How does a small helical protein grip a surface where greasy side chains are mixed in with charged and polar ones? Covering the greasy ones is generally favorable, but every polar group stripped of water needs a new partner. That is the problem posed by our target, an SIS domain-containing protein from Streptococcus.

Here is the target: MIDEVLGDVKNTIKLMKNVELDRIFSVLNKANNVIIYATGFTQNNFAKEFSKELFLFERPNFLLSGETDFSAISNMLNDEDLVIIISLSGNTPSIQETLKNLMLKQVSILGITEFGDSFLRQHSTYQLYYETSELEVNFKDSKSMSGLYVILILVARMYNLYRRQYKHKL

And here is the starting minibinder, 75 residues long: RRSSLARLVSRMMRFLRSMMRRARRRGGGGKESAQALRILRRYYRQYRNLLNYYNDDDNFYYFYDDDDDRRRRRR

The predicted pose of the binder on its target:
Amino acid sequence: MIDEVLGDVKNTIKLMKNVELDRIFSVLNKANNVIIYATGFTQNNFAKEFSKELFLFERPNFLLSGETDFSAISNMLNDEDLVIIISLSGNTPSIQETLKNLMLKQVSILGITEFGDSFLRQHSTYQLYYETSELEVNFKDSKSMSGLYVILILVARMYNLYRRQYKHKL
Amino acid sequence: RRSSLARLVSRMMRFLRSMMRRARRRGGGGKESAQALRILRRYYRQYRNLLNYYNDDDNFYYFYDDDDDRRRRRR
């Protein structure tokens, strides 16, 4: 168990290092509106911290709490906006129609999922991945979500560093 | 002063007003437009309450300052 958690964090950081994060930070900085939606209970809890940190780092955003809110607000977005979707598998059926509509409107989409291919990956503009492992068979949610927390914390903090450097050069 | 925090909240309120204007233009009275407006008004009210909350000096420290709670609870 301990080694699996440590491995998930290590592998998540390794996956993150292969991403051109400056492109994500640029769209995060320049977007008119930033909408955040998480498809699961644990994902939503971590998304609350992520949303709060982005707000404190001068990136206003809306963490939407349900599929109804997500669908209704997504209908109003345009190609100047960014939607951040936080999911485990990236294959949650209830959001797939909304994702297709966002893609057709050329809304930027950042998908954050466990490593692998998914509907969300195929319909996102940008991708970030976290590593998961099975912890114990006795738990209902047996996958480790430590990688998700780590990547969200790092993205928010590194965005703040990017934003401060960008602001100084302007 | 709390100008940076009030500035952040004011930015969110301006964004919400812009989105509400967008919803009114697109909706033509449809059910989806009315639902979006209800959602946006709910967020707007939450941020307006937050802005009023920050104008009280005692409330400011609960959100941003790691001002040790023990200092504020002195007898």
């Amino acid at each position: 168990m301990i080694d699996e958690v440590l491995g998930d964090v290590k592998n998540t950081i390794k996956l993150m290092k292969n991403v051109e994060l400056d492109r994500i930070f640029s769209v995060l900085n320049k977007a008119n509106n930033v909408i955040i939606y998480a498809t699961g209970f644990t994902q939503n809890n971590f998304a609350k911290e992520f949303s709060k940190e982005l707000f404190l780092f001068e990136r206003p955003n809306f963490l939407l709490s349900g599929e109804t809110d997500f669908s209704a607000i997504s209908n109003m977005l345009n190609d100047e906006d960014l939607v951040i979707i936080i999911s485990l598998s990236g294959n949650t059926p209830s959001i797939q129609e909304t994702l297709k509509n966002l893609m057709l409107k050329q809304v930027s989409i950042l998908g954050i999922t466990e490593f692998g291919d998914s509907f969300l990956r195929q319909h996102s503009t940008y991708q970030l991945y976290y590593e998961t492992s099975e912890l114990e068979v006795n738990f209902k949610d047996s996958k480790s979500m430590s990688g998700l927390y780590v990547i969200l914390i790092l993205v928010a903090r590194m965005y703040n560093l990017y934003r401060r450097q960008y602001k100084h050069k302007l | 002063r709390r100008s940076s925090l009030a500035r952040l909240v004011s930015r969110m309120m301006r964004f919400l007003r812009s989105m509400m204007r967008r919803a009114r233009r697109r909706g033509g009275g449809g059910k989806e437009s009315a639902q979006a407006l209800r959602i946006l008004r709910r967020y707007y009210r939450q941020y307006r309450n937050l802005l009023n909350y920050y104008n009280d000096d005692d409330n400011f420290y609960y959100f941003y300052d790691d001002d040790d709670d023990r200092r504020r609870r002195r007898r």

All the structures and binding effects we discuss are computed estimates, which experiments would have to confirm. We compare each variant with the best design so far, called the reference. At first that is the starting design, which has no reliably predicted position on the target.

## Variant 1: positions 39 and 40

We change the binder's isoleucine 39 to alanine and leucine 40 to phenylalanine, and it is predicted to bind much like the reference. Both new side chains, on helix 2, rest against the target's Ile73. Those are reasonable nonpolar pairings, but they bring no clear advantage, so neither is kept.

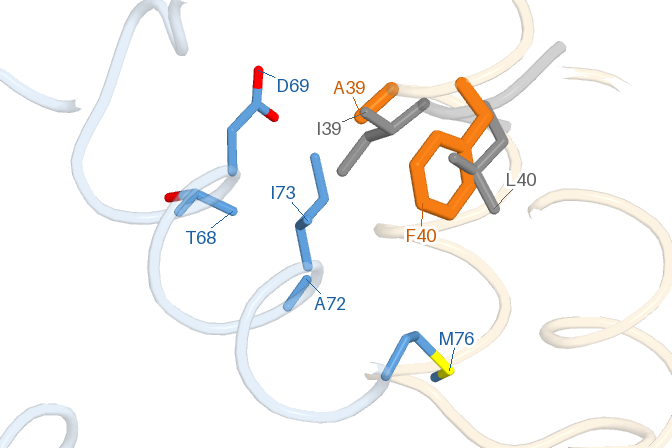
Isoleucine 39 to alanine and leucine 40 to phenylalanine, with old side chains gray, new ones orange, and target residues, including Ala72, Ile73 and Met76, blue. The close-ups each come from a single predicted structure, whose polar contacts are dashed; only those that persist from model to model count as bonds in the text.

## Variant 2: position 43

For tyrosine 43 to methionine, predicted binding strength seems level with the reference. From helix 2, the flexible methionine reaches the target's Phe62 and Leu64, two hydrophobic strand residues. That contact is apparently not enough, and tyrosine stays.

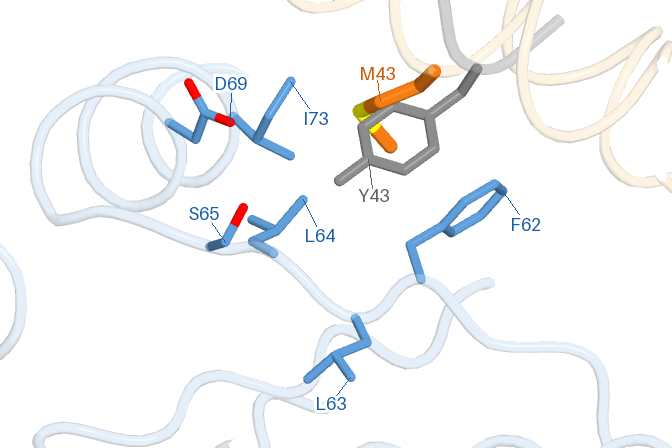
Tyrosine 43 to methionine, with target Phe62, Leu63 and Leu64.

## Variant 3: position 40

When we change leucine 40 to asparagine, the computed strength of binding holds roughly steady. The small amide on helix 2 finds no lasting partner on the target. We keep leucine, although a reference with no settled position may have little to lose.

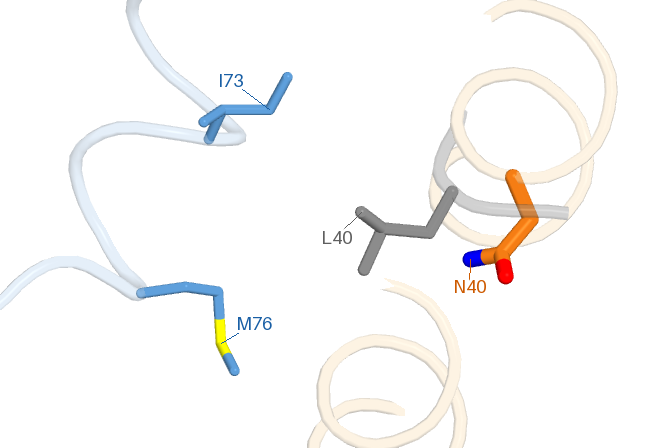
Leucine 40 to asparagine, with target Ile73 and Met76.

## Variant 4: positions 9 and 12

Next come valine 9 to leucine and methionine 12 to glycine, probably indistinguishable from the reference in predicted binding. One enlarges a side chain on helix 1 and the other removes one. The binder still cannot be placed reliably, so we have no contacts to interpret, and we keep neither change.

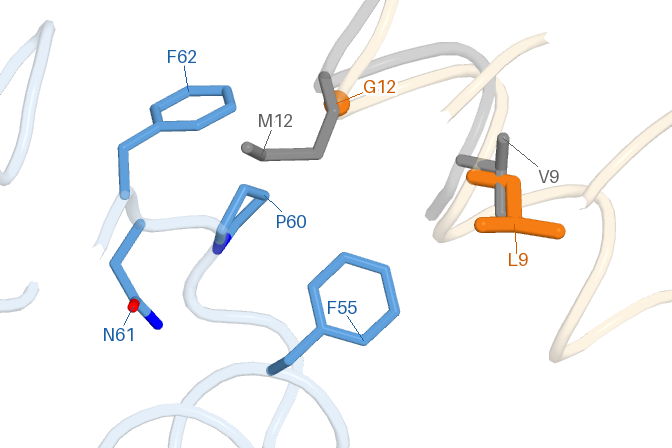
Valine 9 to leucine and methionine 12 to glycine, with target Phe55, Pro60 and Phe62.

## Variant 5: positions 35 and 69

Changing the binder's glutamine 35 to arginine and aspartate 69 to glutamate is expected to make little difference to binding. The arginine, on helix 2, lies against the target's Thr68 and Ala72, neither of which offers an opposite charge. The glutamate sits in a loop without a consistent target contact. Both are set aside.

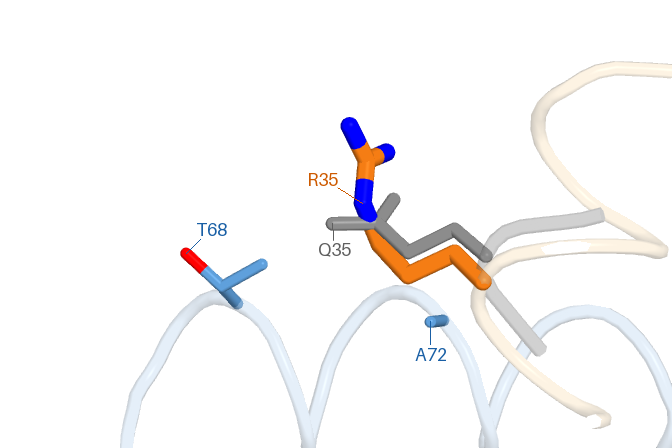
Glutamine 35 to arginine, with target Thr68 and Ala72.

## Variant 6: position 43

With tyrosine 43 changed to leucine, modelled binding is about the same as for the reference. A branched aliphatic group replaces the aromatic ring on helix 2, but the binder's placement remains uncertain. Again, tyrosine stays.

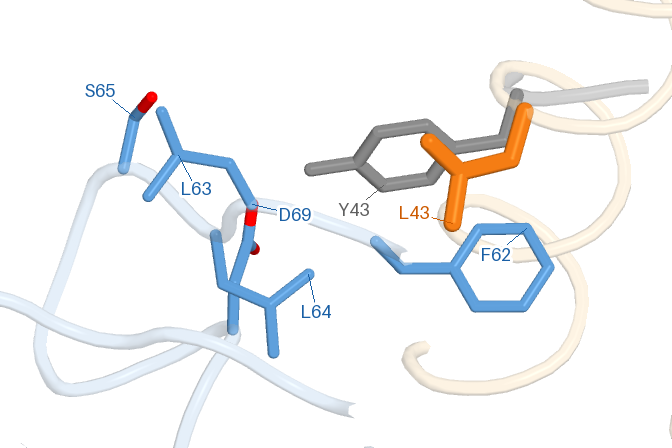
Tyrosine 43 to leucine, with target Phe62, Leu63 and Leu64.

## Variant 7: positions 11 and 35

As for arginine 11 to isoleucine with glutamine 35 to methionine, this binder is predicted to hold the target about as well as the reference. Ile11, on helix 1, only grazes the target's Pro60, while Met35, on helix 2, meets the target's Ala72. The added nonpolar surface seems to buy little, and we leave it behind.

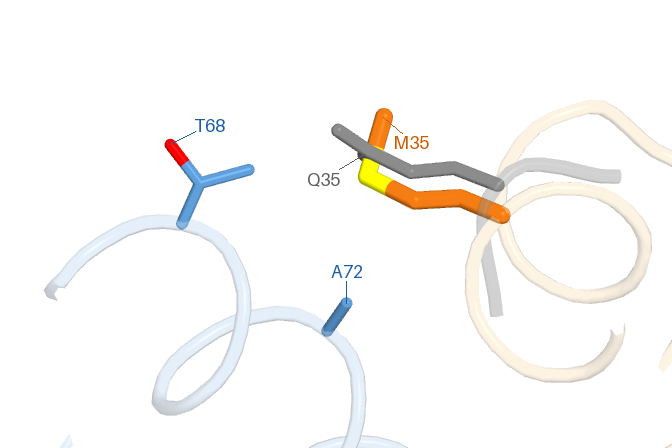
Glutamine 35 to methionine, with target Thr68 and Ala72.

## Variant 8: positions 23 and 35

For alanine 23 to valine with glutamine 35 to threonine, computed binding looks on a par with the reference. Val23, on helix 1, makes a hydrophobic contact with the target's Met76, and the short Thr35 scarcely reaches the target's Ala72. The starting design remains our reference.

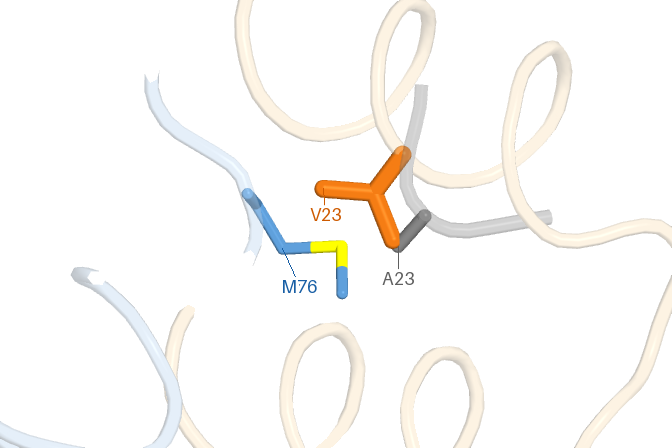
Alanine 23 to valine, with target Met76.

## Variant 9: positions 15 and 39

When we change phenylalanine 15 to glutamine and isoleucine 39 to valine, the predicted strength of binding grows. Where the reference has no defined interface, Gln15 on helix 1 now hydrogen bonds to the backbone of the target's Asn32. Val39, on helix 2, sits against the target's Asp69 and Ile73.

An amide can make a directional bond that phenylalanine cannot, and valine may fit more easily than the larger isoleucine. Either could help seat the binder, and we cannot separate them here. Both go into the new reference.

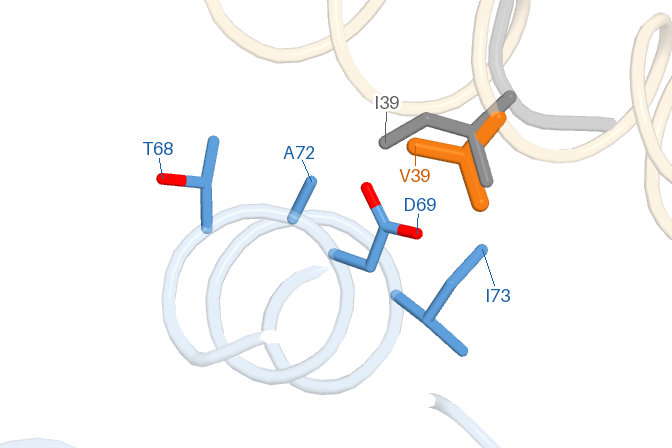
Isoleucine 39 to valine, with target Asp69, Ala72 and Ile73.

## Variant 10: positions 12, 32, 39 and 63

Now take methionine 12 to isoleucine, glutamate 32 to lysine, valine 39 to glutamine and phenylalanine 63 to leucine: the prediction is far looser binding than the reference. The binder no longer has a dependable position.

In the reference, Met12 lies across the target's Phe55, Pro60 and Phe62, and Glu32 brushes its Asn75. Val39 meets the target's Asp69 and Ile73, and Phe63, on helix 3, leans on its Lys52. Putting polar glutamine beside Ile73 is one plausible cost, but we have also reversed a charge and reshaped other nonpolar contacts. All four changes are dropped.

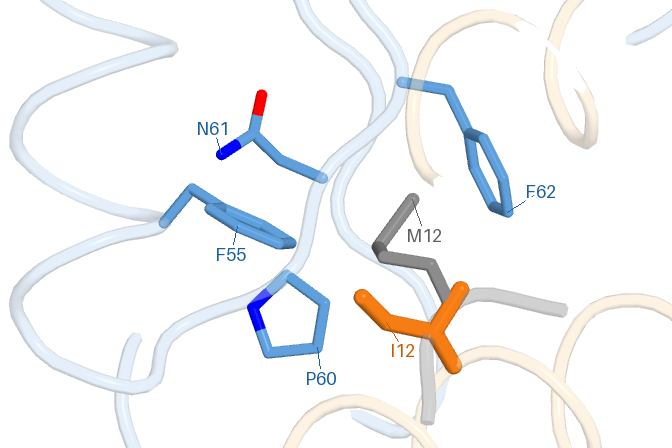
Methionine 12 to isoleucine, with target Phe55, Pro60 and Phe62.

## Variant 11: positions 26 and 55

Changing arginine 26 to glutamine and asparagine 55 to proline is expected to make binding tighter. On helix 1, Gln26 still touches the target's Met76 but gives up arginine's hydrogen bond to the backbone of the target's Asn75. The binder's loop position 55 has no stable target contact before or after.

These local contacts do not explain the gain, but others appear elsewhere. The binder's Leu8 and Tyr47 meet the target's Leu56 and Phe55, respectively, and Arg11 forms a salt bridge with the target's Glu58. Perhaps a stiffer loop or the shorter side chain at 26 lets the helices settle differently. We carry both forward.

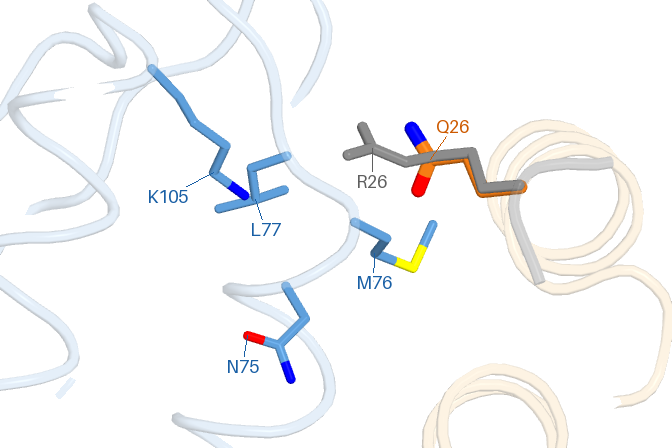
Arginine 26 to glutamine, with target Asn75 and Met76.

## Variant 12: position 43

With tyrosine 43 changed to phenylalanine, modelled binding is stronger than for the reference. Tyrosine hydrogen bonds to the backbone of the target's Leu63 and touches its Leu64. Phenylalanine loses that bond but contacts both Phe62 and Leu64 on the target.

This single change earns the credit, and we keep it. The hydroxyl's bond may not repay the cost of leaving water, and the plain ring may fit better. Methionine reaches the same target residues without benefit, and leucine brings no gain either, but both were tried in the unsettled starting design, so we cannot conclude that a ring is essential.

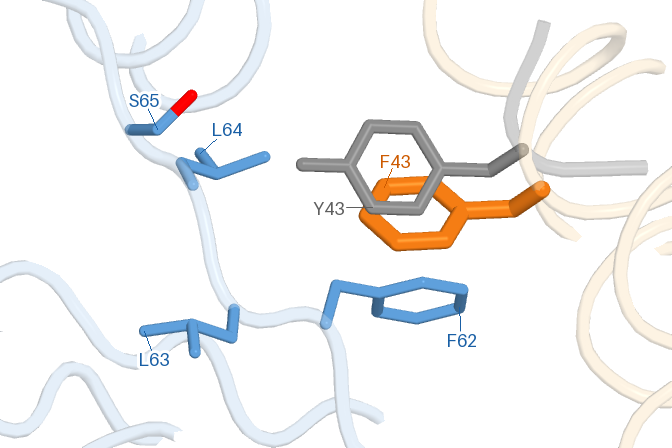
Tyrosine 43 to phenylalanine, with target Phe62, Leu63 and Leu64.

## Variant 13: positions 8 and 61

Turning to leucine 8 to asparagine with tyrosine 61 to phenylalanine, this binder is predicted to hold the target more loosely. Leu8, on helix 1, contacts the target's Phe55, Leu56 and Glu58. Asparagine gains a hydrogen bond to the Phe55 backbone but loses Leu56. On helix 3, Phe61 makes fuller contact with the target's Lys52 than tyrosine does.

Meanwhile, the binder's Ser3 loses its hydrogen bond to the target's Glu58, and Arg11 loses its bond to that residue's backbone. These losses may together outweigh the gains, though neither change is tested alone. The reference stands.

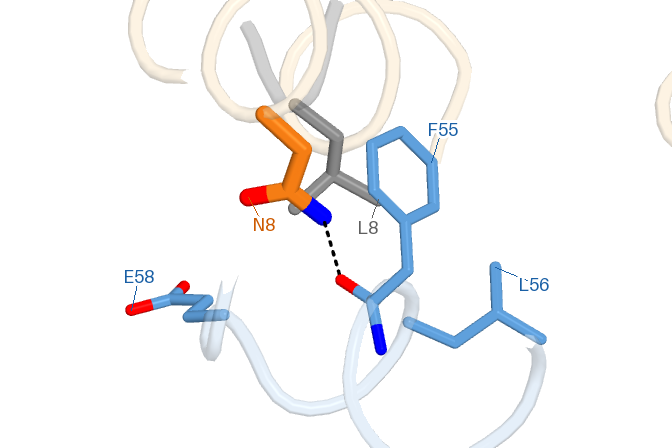
Leucine 8 to asparagine, with target Phe55, Leu56 and Glu58.

## Variant 14: positions 7, 36, 40 and 63

For arginine 7 to asparagine, alanine 36 to leucine, leucine 40 to aspartate and phenylalanine 63 to threonine, predicted binding strength is far lower than for the reference. No trustworthy arrangement of the complex remains.

In the reference, Arg7 forms a salt bridge with the target's Glu58, and Phe63 just skims its Lys52. On helix 2, Ala36 sits against the target's Ala72, and Leu40 covers its Ile73 and Met76. Aspartate would put a charge against that greasy patch, leucine may crowd Ala72, and asparagine cannot keep the salt bridge. Any of these could contribute, and none of the changes is kept.

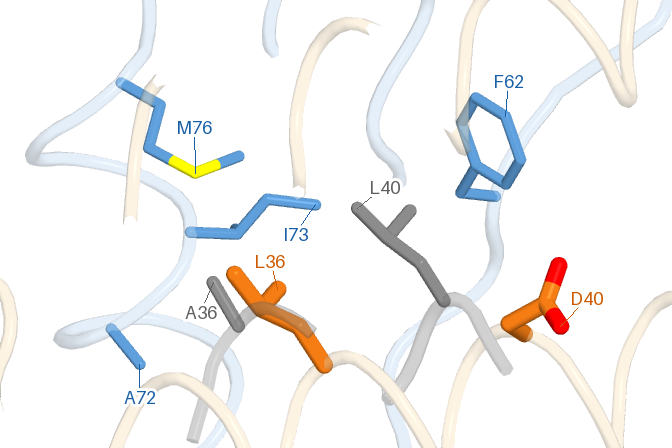
Alanine 36 to leucine and leucine 40 to aspartate, with target Ala72, Ile73 and Met76.

## Variant 15: positions 8, 12, 23 and 47

When we combine leucine 8 to threonine, methionine 12 to glycine, alanine 23 to valine and tyrosine 47 to phenylalanine, the computed strength of binding grows. The binder shifts on the target. Thr8 keeps the target's Phe55 and Glu58 and trades Leu56 for Pro60. Gly12 hardly reaches the target's Pro60 and Phe62, where methionine rested. Val23 maintains contact with the target's Met76, and Phe47, on helix 2, touches the target's Phe62 as well as Phe55.

Elsewhere on the binder, Val9 gains the target's Phe55, and Ser4 takes over from Ser3 in hydrogen bonding to Glu58. Arg11 loses its salt bridge and packing with that glutamate.

Removing methionine may make room for the ring at 47, but that is an inference. Gly12 and Val23 each appear in earlier variants without a gain, so any benefit from them probably depends on context. We keep all four changes.

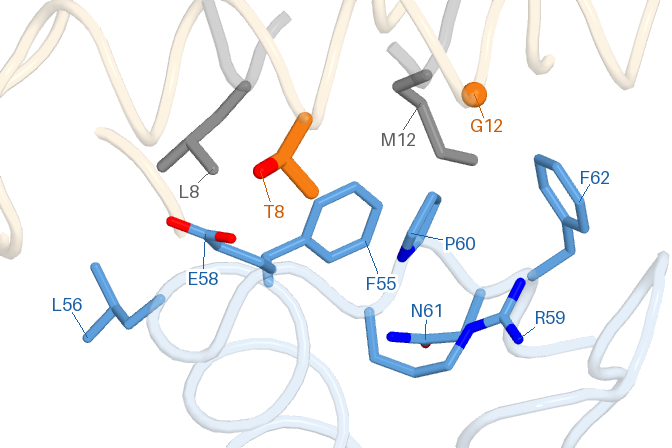
Leucine 8 to threonine and methionine 12 to glycine, with target Phe55, Glu58, Pro60 and Phe62.

## What this target wants

Variant 15 is our best design overall, with a confidently modelled interface and far better predicted binding than the start.

Its sequence is: RRSSLARTVSRGMRQLRSMMRRVRRQGGGGKESAQALRVLRRFYRQFRNLLNYYPDDDNFYYFYDDDDDRRRRRR

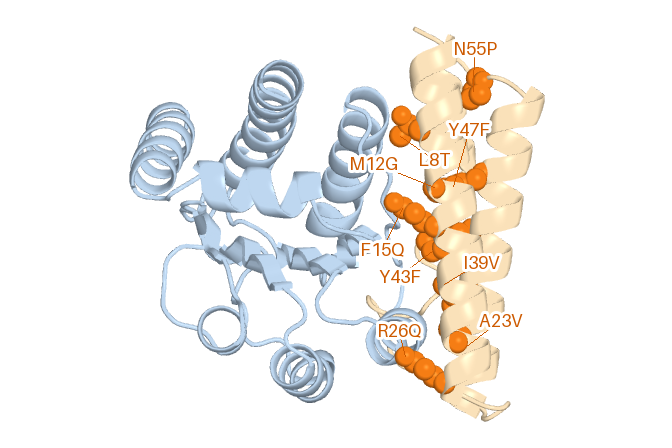
The whole final complex, with the target pale blue, the binder pale orange, and side chains that differ from the start as orange spheres.

The predictions favor a nonpolar core supplied mainly by helices 1 and 2. Phenylalanines at binder positions 43 and 47 cover the target's Phe55, Phe62 and Leu64, helped by Leu5, Val9, Leu16 and Met19. Only Phe43 has its benefit isolated. Aliphatic side chains at binder positions 23, 36, 39 and 40 cover the target's Ala72, Ile73 and Met76, and small residues at 8 and 12 are accommodated in the shifted arrangement.

Around that core, the predictions favor polar groups with partners. The binder's Gln15 bonds to the backbone of the target's Asn32, Ser4 and Arg11 bond to its Glu58, and Arg22 and Arg42 pair with its Asp81 and Asp69, respectively.

The warnings are less certain, because they come from combined changes. The predictions disfavor designs that put polar or charged groups at 39 or 40, add bulk at 36, or strip hydrogen bonds from the target's Glu58 without replacing them. Nor do they reward every hydrogen bond: at binder position 43, they favor giving one up for a plain ring against the target's hydrophobic strand.